An arginine on a strand stands out in this site, which is otherwise built from loops and helices. The target is a phosphoglycerate mutase family protein from Prevotellaceae, and its partner is a 69-residue minibinder. All structures and binding outcomes here are computed predictions, not measurements.

Target sequence: MTLLYLVRHGETVDNANQIMQGQTPGELNDNGIRQAEELAERLKDEPIDAFVSSDLQRSIHTCELIAAPHGKAVRTTSLLRERDWGSFTGKYIPSLANLKDPSLWPDDIESLEALKARAKEFLAWLKKEYPNKRVLAVGHGIINKAIQSVYYDKPMNELKPMGNAEVRMLELNKLTSEQVDE

Starting binder: QPPSEAEIRAMTREDYRENFRAFEPGASEAEFEAAFDRFMREYFASGGRQTPNAFMLDRVIFYAFGLAV

A model of the two together, with the target as the first chain:
């Protein structure tokens, strides 16, 4: 059984200023650093075998802070990147017109189908790479919802948002037990 | 000294109004006040680990960007 500690990166400057970050690197603010350090302290004695992060700097920095008491390196993957928000990237979110009507959005935004495909690929990769291991993975708000949507087999809008530096635990082998008697 | 709940509420009100107007452009002032009161109750119940704007943004993105798939 692979046990996933799914984490959302700490609060960033752009989170606090309501800027759409997408796949920009980002920068943790003081609150985000404190959040990650508090989580690191809570998890310092947890038997975590591996630390994985998206390759975006806000995620890497969060993961490095959490991993430091364990003395373990952080491995990165682009599969955990936030949704690519295309032309919305860098915009002040309340200024965006037609937020509720995706048919009016620019056509360069990553589709929800592509996002969920990355989530499926990430979960499959974890199970293959880390059989019977405890893995902490730092991702982002929307990709983490997609991962949970795939895991729970629920629409993304039925899942509560993750807060910055929140942890949710997923047991990755449980879904395969429904397909196999025993 | 950390800000009081009343101070946090006051600092958050106009940023919340800007977000609320983006989603509910036809809403009355009474509807705004009710939504803002509910938001602030949820925020303080969460323990205030995020800033109010970061907490608010999570709620806006959840509802605004078509996550029904």
């Amino acid at each position: 059984m692979t046990l996933l500690y799914l984490v959302r990166h700490g609060e960033t400057v752009d989170n606090a200023n309501q800027i759409m970050q997408g796949q920009t690197p980002g920068e943790l603010n003081d609150n985000g650093i404190r959040q990650a350090e508090e989580l690191a302290e809570r998890l310092k004695d947890e038997p975590i075998d591996a630390f994985v992060s998206s390759d975006l700097q806000r995620s890497i920095h969060t993961c490095e802070l959490i991993a430091a008491p364990h003395g373990k390196a952080v491995r990165t993957t682009s599969l955990l990147r936030e949704r690519d928000w295309g032309s919305f990237t860098g915009k002040y979110i309340p200024s965006l017109a037609n937020l509720k009507d995706p048919s009016l959005w620019p056509d360069d935004i990553e589709s929800l189908e592509a996002l969920k495909a990355r989530a499926k690929e990430f979960l499959a990769w974890l199970k293959k790479e880390y059989p019977n291991k405890r893995v902490l993975a730092v991702g982002h708000g929307i990709i983490n919802k997609a991962i949970q949507s795939v895991y729970y087999d629920k629409p993304m809008n039925e899942l509560k948002p993750m807060g910055n530096a929140e942890v949710r635990m997923l047991e990755l082998n449980k879904l395969t037990s429904e397909q196999v008697d025993e | 000294q950390p800000p009081s709940e009343a101070e946090i509420r006051a600092m958050t009100r106009e940023d919340y109004r800007e977000n609320f107007r983006a989603f509910e452009p036809g809403a009355s002032e009474a509807e705004f006040e009710a939504a803002f009161d509910r938001f602030m109750r949820e925020y303080f119940a969460s323990g205030g680990r995020q800033t109010p704007n970061a907490f608010m943004l999570d709620r806006v993105i959840f509802y605004a960007f078509g996550l029904a798939v």

That arginine, target R8, forms a salt bridge with D58 in the binder's third helix, which also lays I61, F62, F65 and L67 against the target. The preceding binder loop reaches target E11 and E38, while the first helix meets target Y92, P94 and K100. Each variant is made from the baseline, meaning the best design so far, and compared with it.

A54->S with V60->I is worth a look, because the pair is predicted to impair binding severely. In the baseline's third helix, A54 rests against target E11 and N15, and V60 grazes target I93. The variant cannot be placed reliably, so its contacts offer no explanation and neither substitution can be blamed alone.

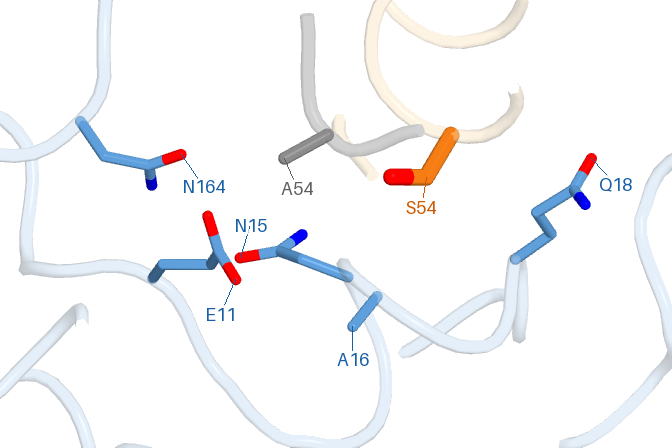
A54->S near target E11, N15 and N164, with the old side chain gray, the new one orange and target residues blue. Here and below, any dashes link polar atoms that lie close in one sampled model; the description keeps to bonds found in a majority of the models.

The binder bearing Q50->Y and F62->D is predicted to stick less well than the baseline. In the loop, tyrosine lies against target G163 and N164 but loses glutamine's hydrogen bond to the latter. In the third helix, aspartate trades broad aromatic packing for a salt bridge with target K145. Binder F65 also shifts to different partners, so the loss has several possible sources.

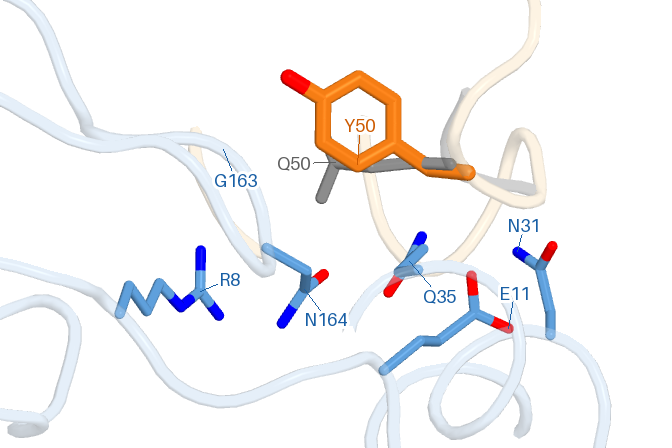
Q50->Y beside target G163 and N164.

For N19->W with F65->M, the call is that predicted binding is flat. Tryptophan in the first helix keeps a hydrogen bond to target Q18 and adds packing there and on target I93 and P94. Methionine retains target W85 but gives up M20, F88, L99 and W105. A gain may be cancelling a loss, and the baseline stands.

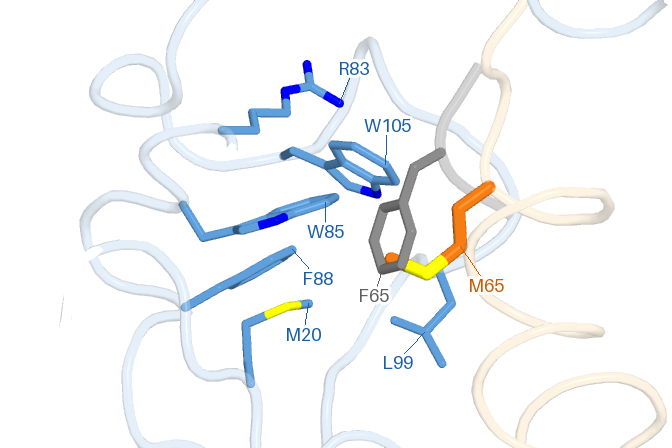
F65->M among target M20, W85, F88, L99 and W105.

Q50->S with D58->W versus the baseline gives a large predicted advantage to the baseline. Binder Q50 had hydrogen-bonded to target N164 and binder D58 had paired with target R8, whereas the variant finds no dependable position. Replacing a charge partner with a bulky neutral ring is a plausible cause, though the loop change may contribute.

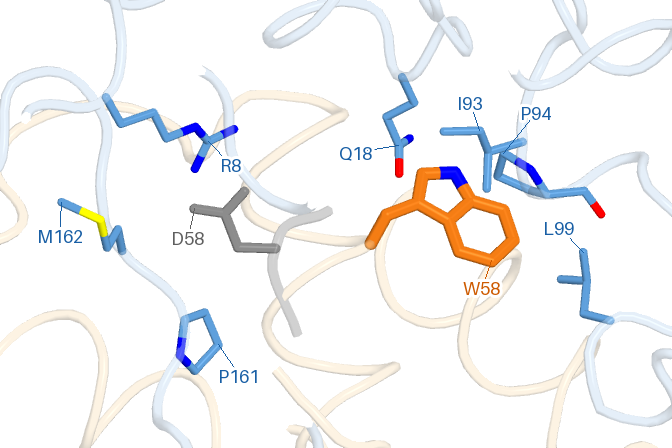
D58->W near target R8, P161 and M162, with the variant laid onto the earlier design's pose.

A54->I with A64->Q merits a look, as it sharply weakens modelled binding. Both alanines are in the third helix, A54 against target E11 and N15, and A64 against target L99. No convincing complex emerges with the larger side chains, perhaps because one or both lack room.

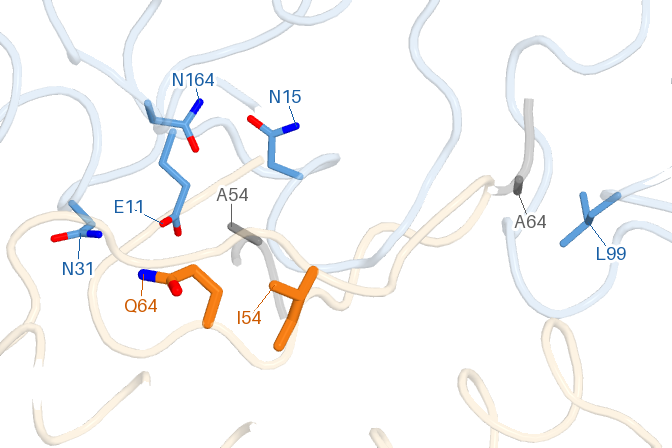
A54->I and A64->Q near target E11, N15 and L99, overlaid on the earlier design's pose.

With Q50->A and F65->Y, the binder is expected to hold far less well than the baseline. Alanine cannot make glutamine's hydrogen bond to target N164, and tyrosine adds a hydroxyl to a ring that sat among target M20, W85, F88, L99 and W105. Either could be costly, but the variant's placement is too uncertain to tell.

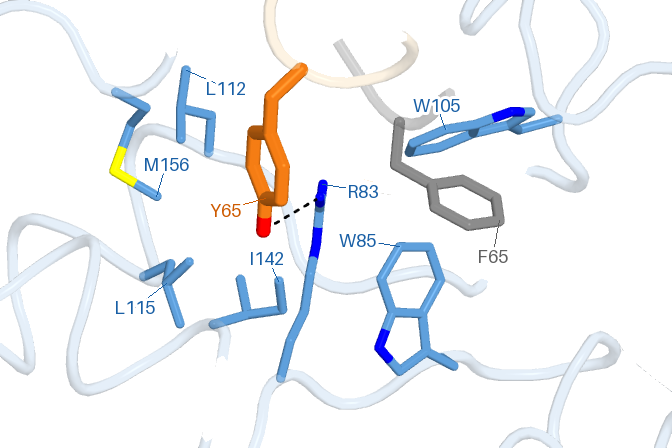
F65->Y with target W85, W105, L112 and I142.

The call for T51->S with A54->S is that predicted binding is up. Binder S51 keeps threonine's hydrogen bonds to target E11 while shedding its packing there. Binder S54 still touches target E11 and gains a hydrogen bond to target N164. Serine thus appears to fit this polar spot, which suggests that its earlier failure involved V60->I or the retained binder T51. Both substitutions enter the baseline.

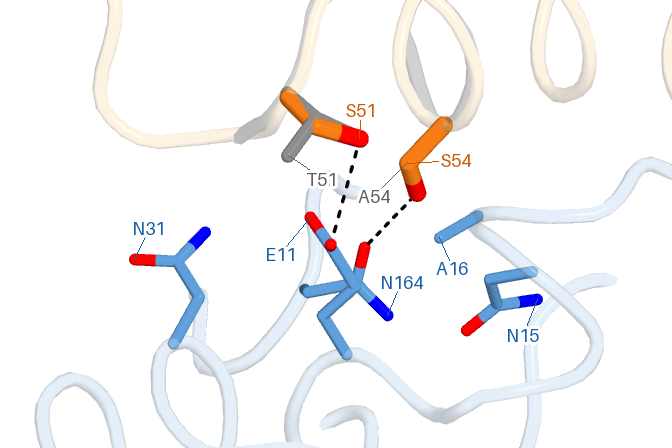
T51->S and A54->S beside target E11, N15 and N164.

A64->S with F65->L against the baseline is a predicted tie. Serine, like alanine, only brushes target L99. Leucine leaves the ring's partners, target M20, W85, L99 and W105, and settles on target I142. Binder position 65 seems able to use different hydrophobic neighbours without being aromatic. Neither substitution is kept.

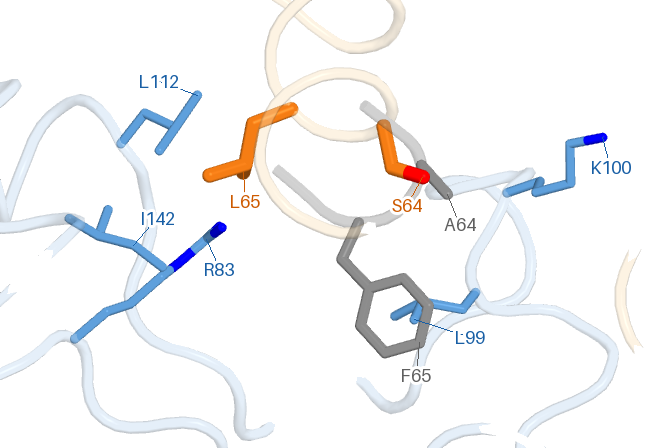
A64->S and F65->L near target L99, K100 and I142, with the old binder laid onto the new pose.

A22->S with S54->M is of interest because computed binding falls steeply. In the baseline, A22 of the first helix touches target P94, and S54 sits by target E11 and N164. The variant has no trustworthy arrangement on the target. As with isoleucine, crowding at binder position 54 is a reasonable guess, although A22->S is not tested alone.

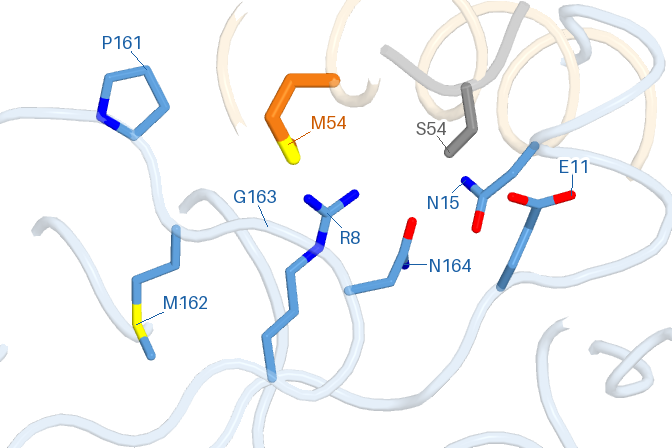
S54->M near target E11, N15 and N164, superimposed on the earlier design's pose.

A binder carrying S54->Y and A68->I is predicted to attach much more weakly than the baseline. Binder A68, at the end of the third helix, had no consistent target contact, while tyrosine replaces the small serine bonded to target N164. Again no reliable complex forms, adding to the suspicion that position 54 cannot take bulk.

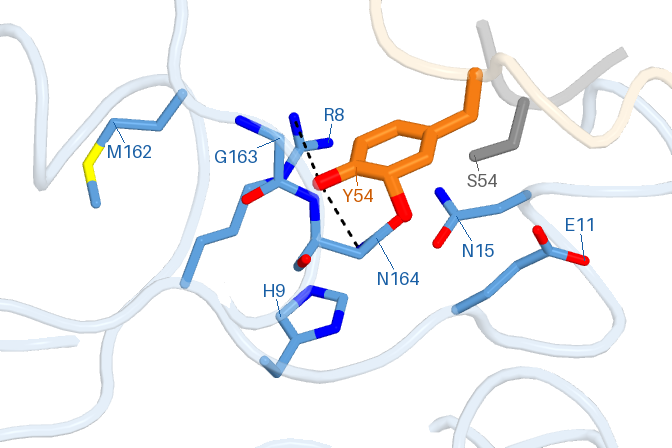
S54->Y among target R8, E11, N15 and N164.

On F23->L with L57->A, the verdict is that modelled binding rises. Leucine in the first helix preserves the packing on target L99 and K100. Alanine in the third helix keeps target Q18 but releases N15 and I93. Binder S54 now touches target N15 and hydrogen-bonds to the backbone of target A16, and binder V60 meets target I93. The smaller side chains may let the helix seat more closely, and both are carried forward.

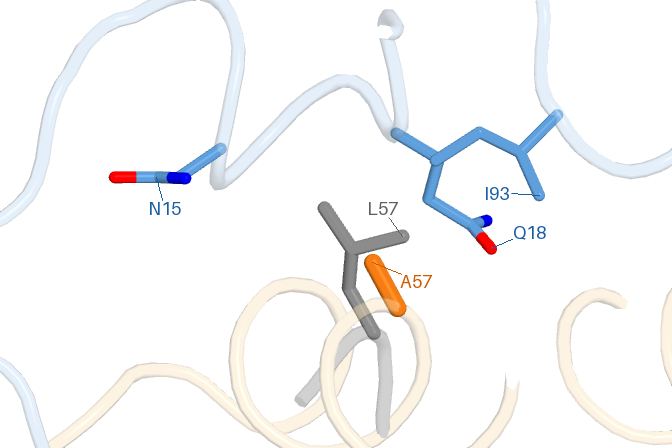
L57->A beside target N15, Q18 and I93.

N19->Q with F62->D versus the baseline gives the predicted advantage to the variant. Glutamine stays on target P94 but loses the hydrogen bond to target Q18. Aspartate gives up target G141 and I142, keeps P161 and forms a salt bridge with K145. Charge pairing may repay the lost packing. The earlier setback with F62->D could then reflect Q50->Y or the different baseline. Both substitutions are adopted.

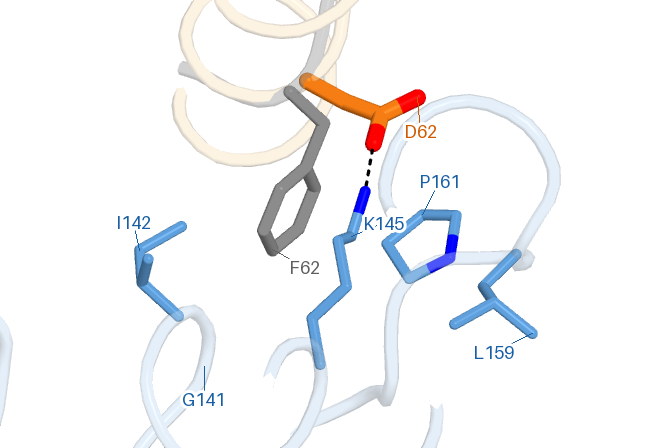
F62->D near target I142, K145 and P161.

R49->H with D62->H deserves a look, since it is expected to impair binding. In the loop, histidine loses arginine's salt bridge to target E38 and the backbone hydrogen bond to target N31. In the helix, a hydrogen bond and packing replace the salt bridge to target K145. Histidine, being mostly neutral, probably stands in poorly for one or both charges.

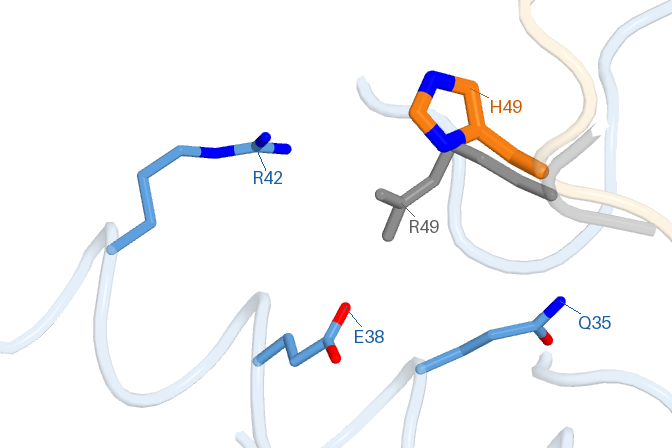
R49->H facing target Q35, E38 and R42.

The binder with Q19->L and R49->G is modelled as sticking less well than the baseline. Leucine touches target P94 as glutamine did. Glycine preserves the backbone hydrogen bonds to target N31 and Q35 but cannot pair with target E38. That loss, or a floppier loop, may outweigh any relief from removing a positive charge near target R42.

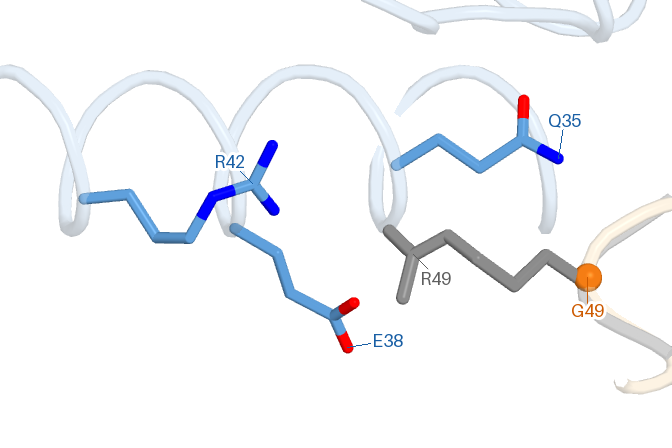
R49->G beside target Q35, E38 and R42.

For S51->R with Y63->E, the call is that computed binding is down. Arginine keeps the backbone hydrogen bond to target E11 and replaces serine's side-chain bond with a salt bridge. In the third helix, tyrosine had leaned on target K100, whereas glutamate finds no lasting partner. The lost packing or the added bulk in the loop may cost more than the new charge pair returns.

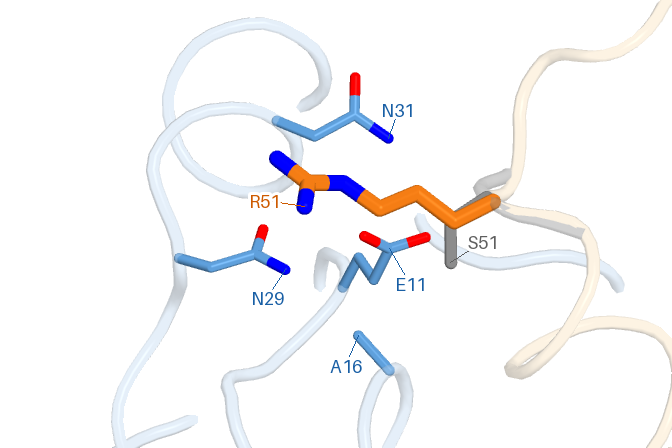
S51->R near target E11, A16 and N31.

R49->A with D62->L against the baseline favors the baseline by a wide predicted margin. Alanine retains the backbone bonds to target N31 and Q35, and leucine lies against target K145 and P161, but the salt bridges to target E38 and K145 are gone. Binder S54 also loses hydrogen bonds to target E11 and N15 while gaining one to N164. The charge pairs probably matter, though their shares cannot be separated.

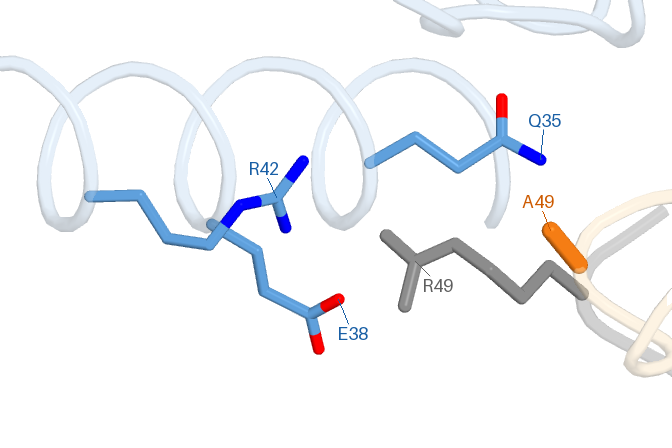
R49->A opposite target Q35, E38 and R42.

The best design overall carries N19->Q, F23->L, T51->S, A54->S, L57->A and F62->D. It is predicted to bind far better than the starting binder, and its interface is modelled with confidence.

Final binder: QPPSEAEIRAMTREDYREQFRALEPGASEAEFEAAFDRFMREYFASGGRQSPNSFMADRVIDYAFGLAV

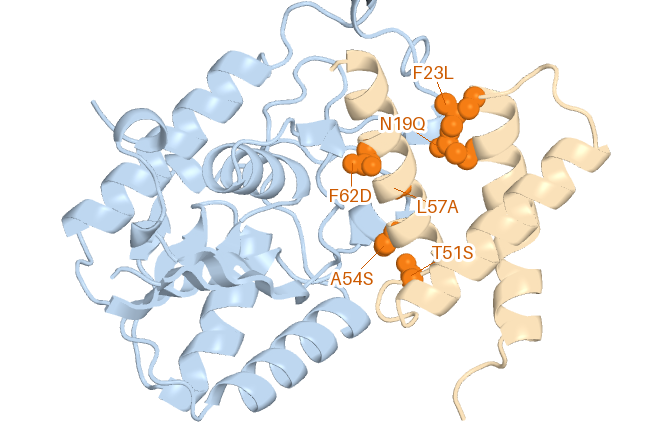
The whole final complex, with the target pale blue, the binder pale orange and side chains that differ from the start as orange spheres.

The predictions favor a binder that matches the site's charges: arginine at binder position 49 for target E38, aspartate at 58 for target R8, and aspartate at 62 for target K145. Around target E11, N15 and Q18 they favor small side chains, with hydrogen-bonding serines at binder positions 51 and 54 and alanine at 57. Binder Q50 is best left on target N164, since every variant replacing it fares worse. Because substitutions come in pairs, each of these preferences is an inference.

Hydrophobic packing completes the modelled interface, with binder V60 and I61 on target I93, and binder F65 on target L112 and M156. Methionine or leucine appears tolerable at position 65. From the first helix and the loop after it, binder E18 holds target Y92, while binder L23 and E24 join Y63 of the third helix around target K100. The predictions argue against bulk at binder position 54, against removing the charges at 49, 58 and 62 and, more tentatively, against tyrosine at 65 or isoleucine at 60.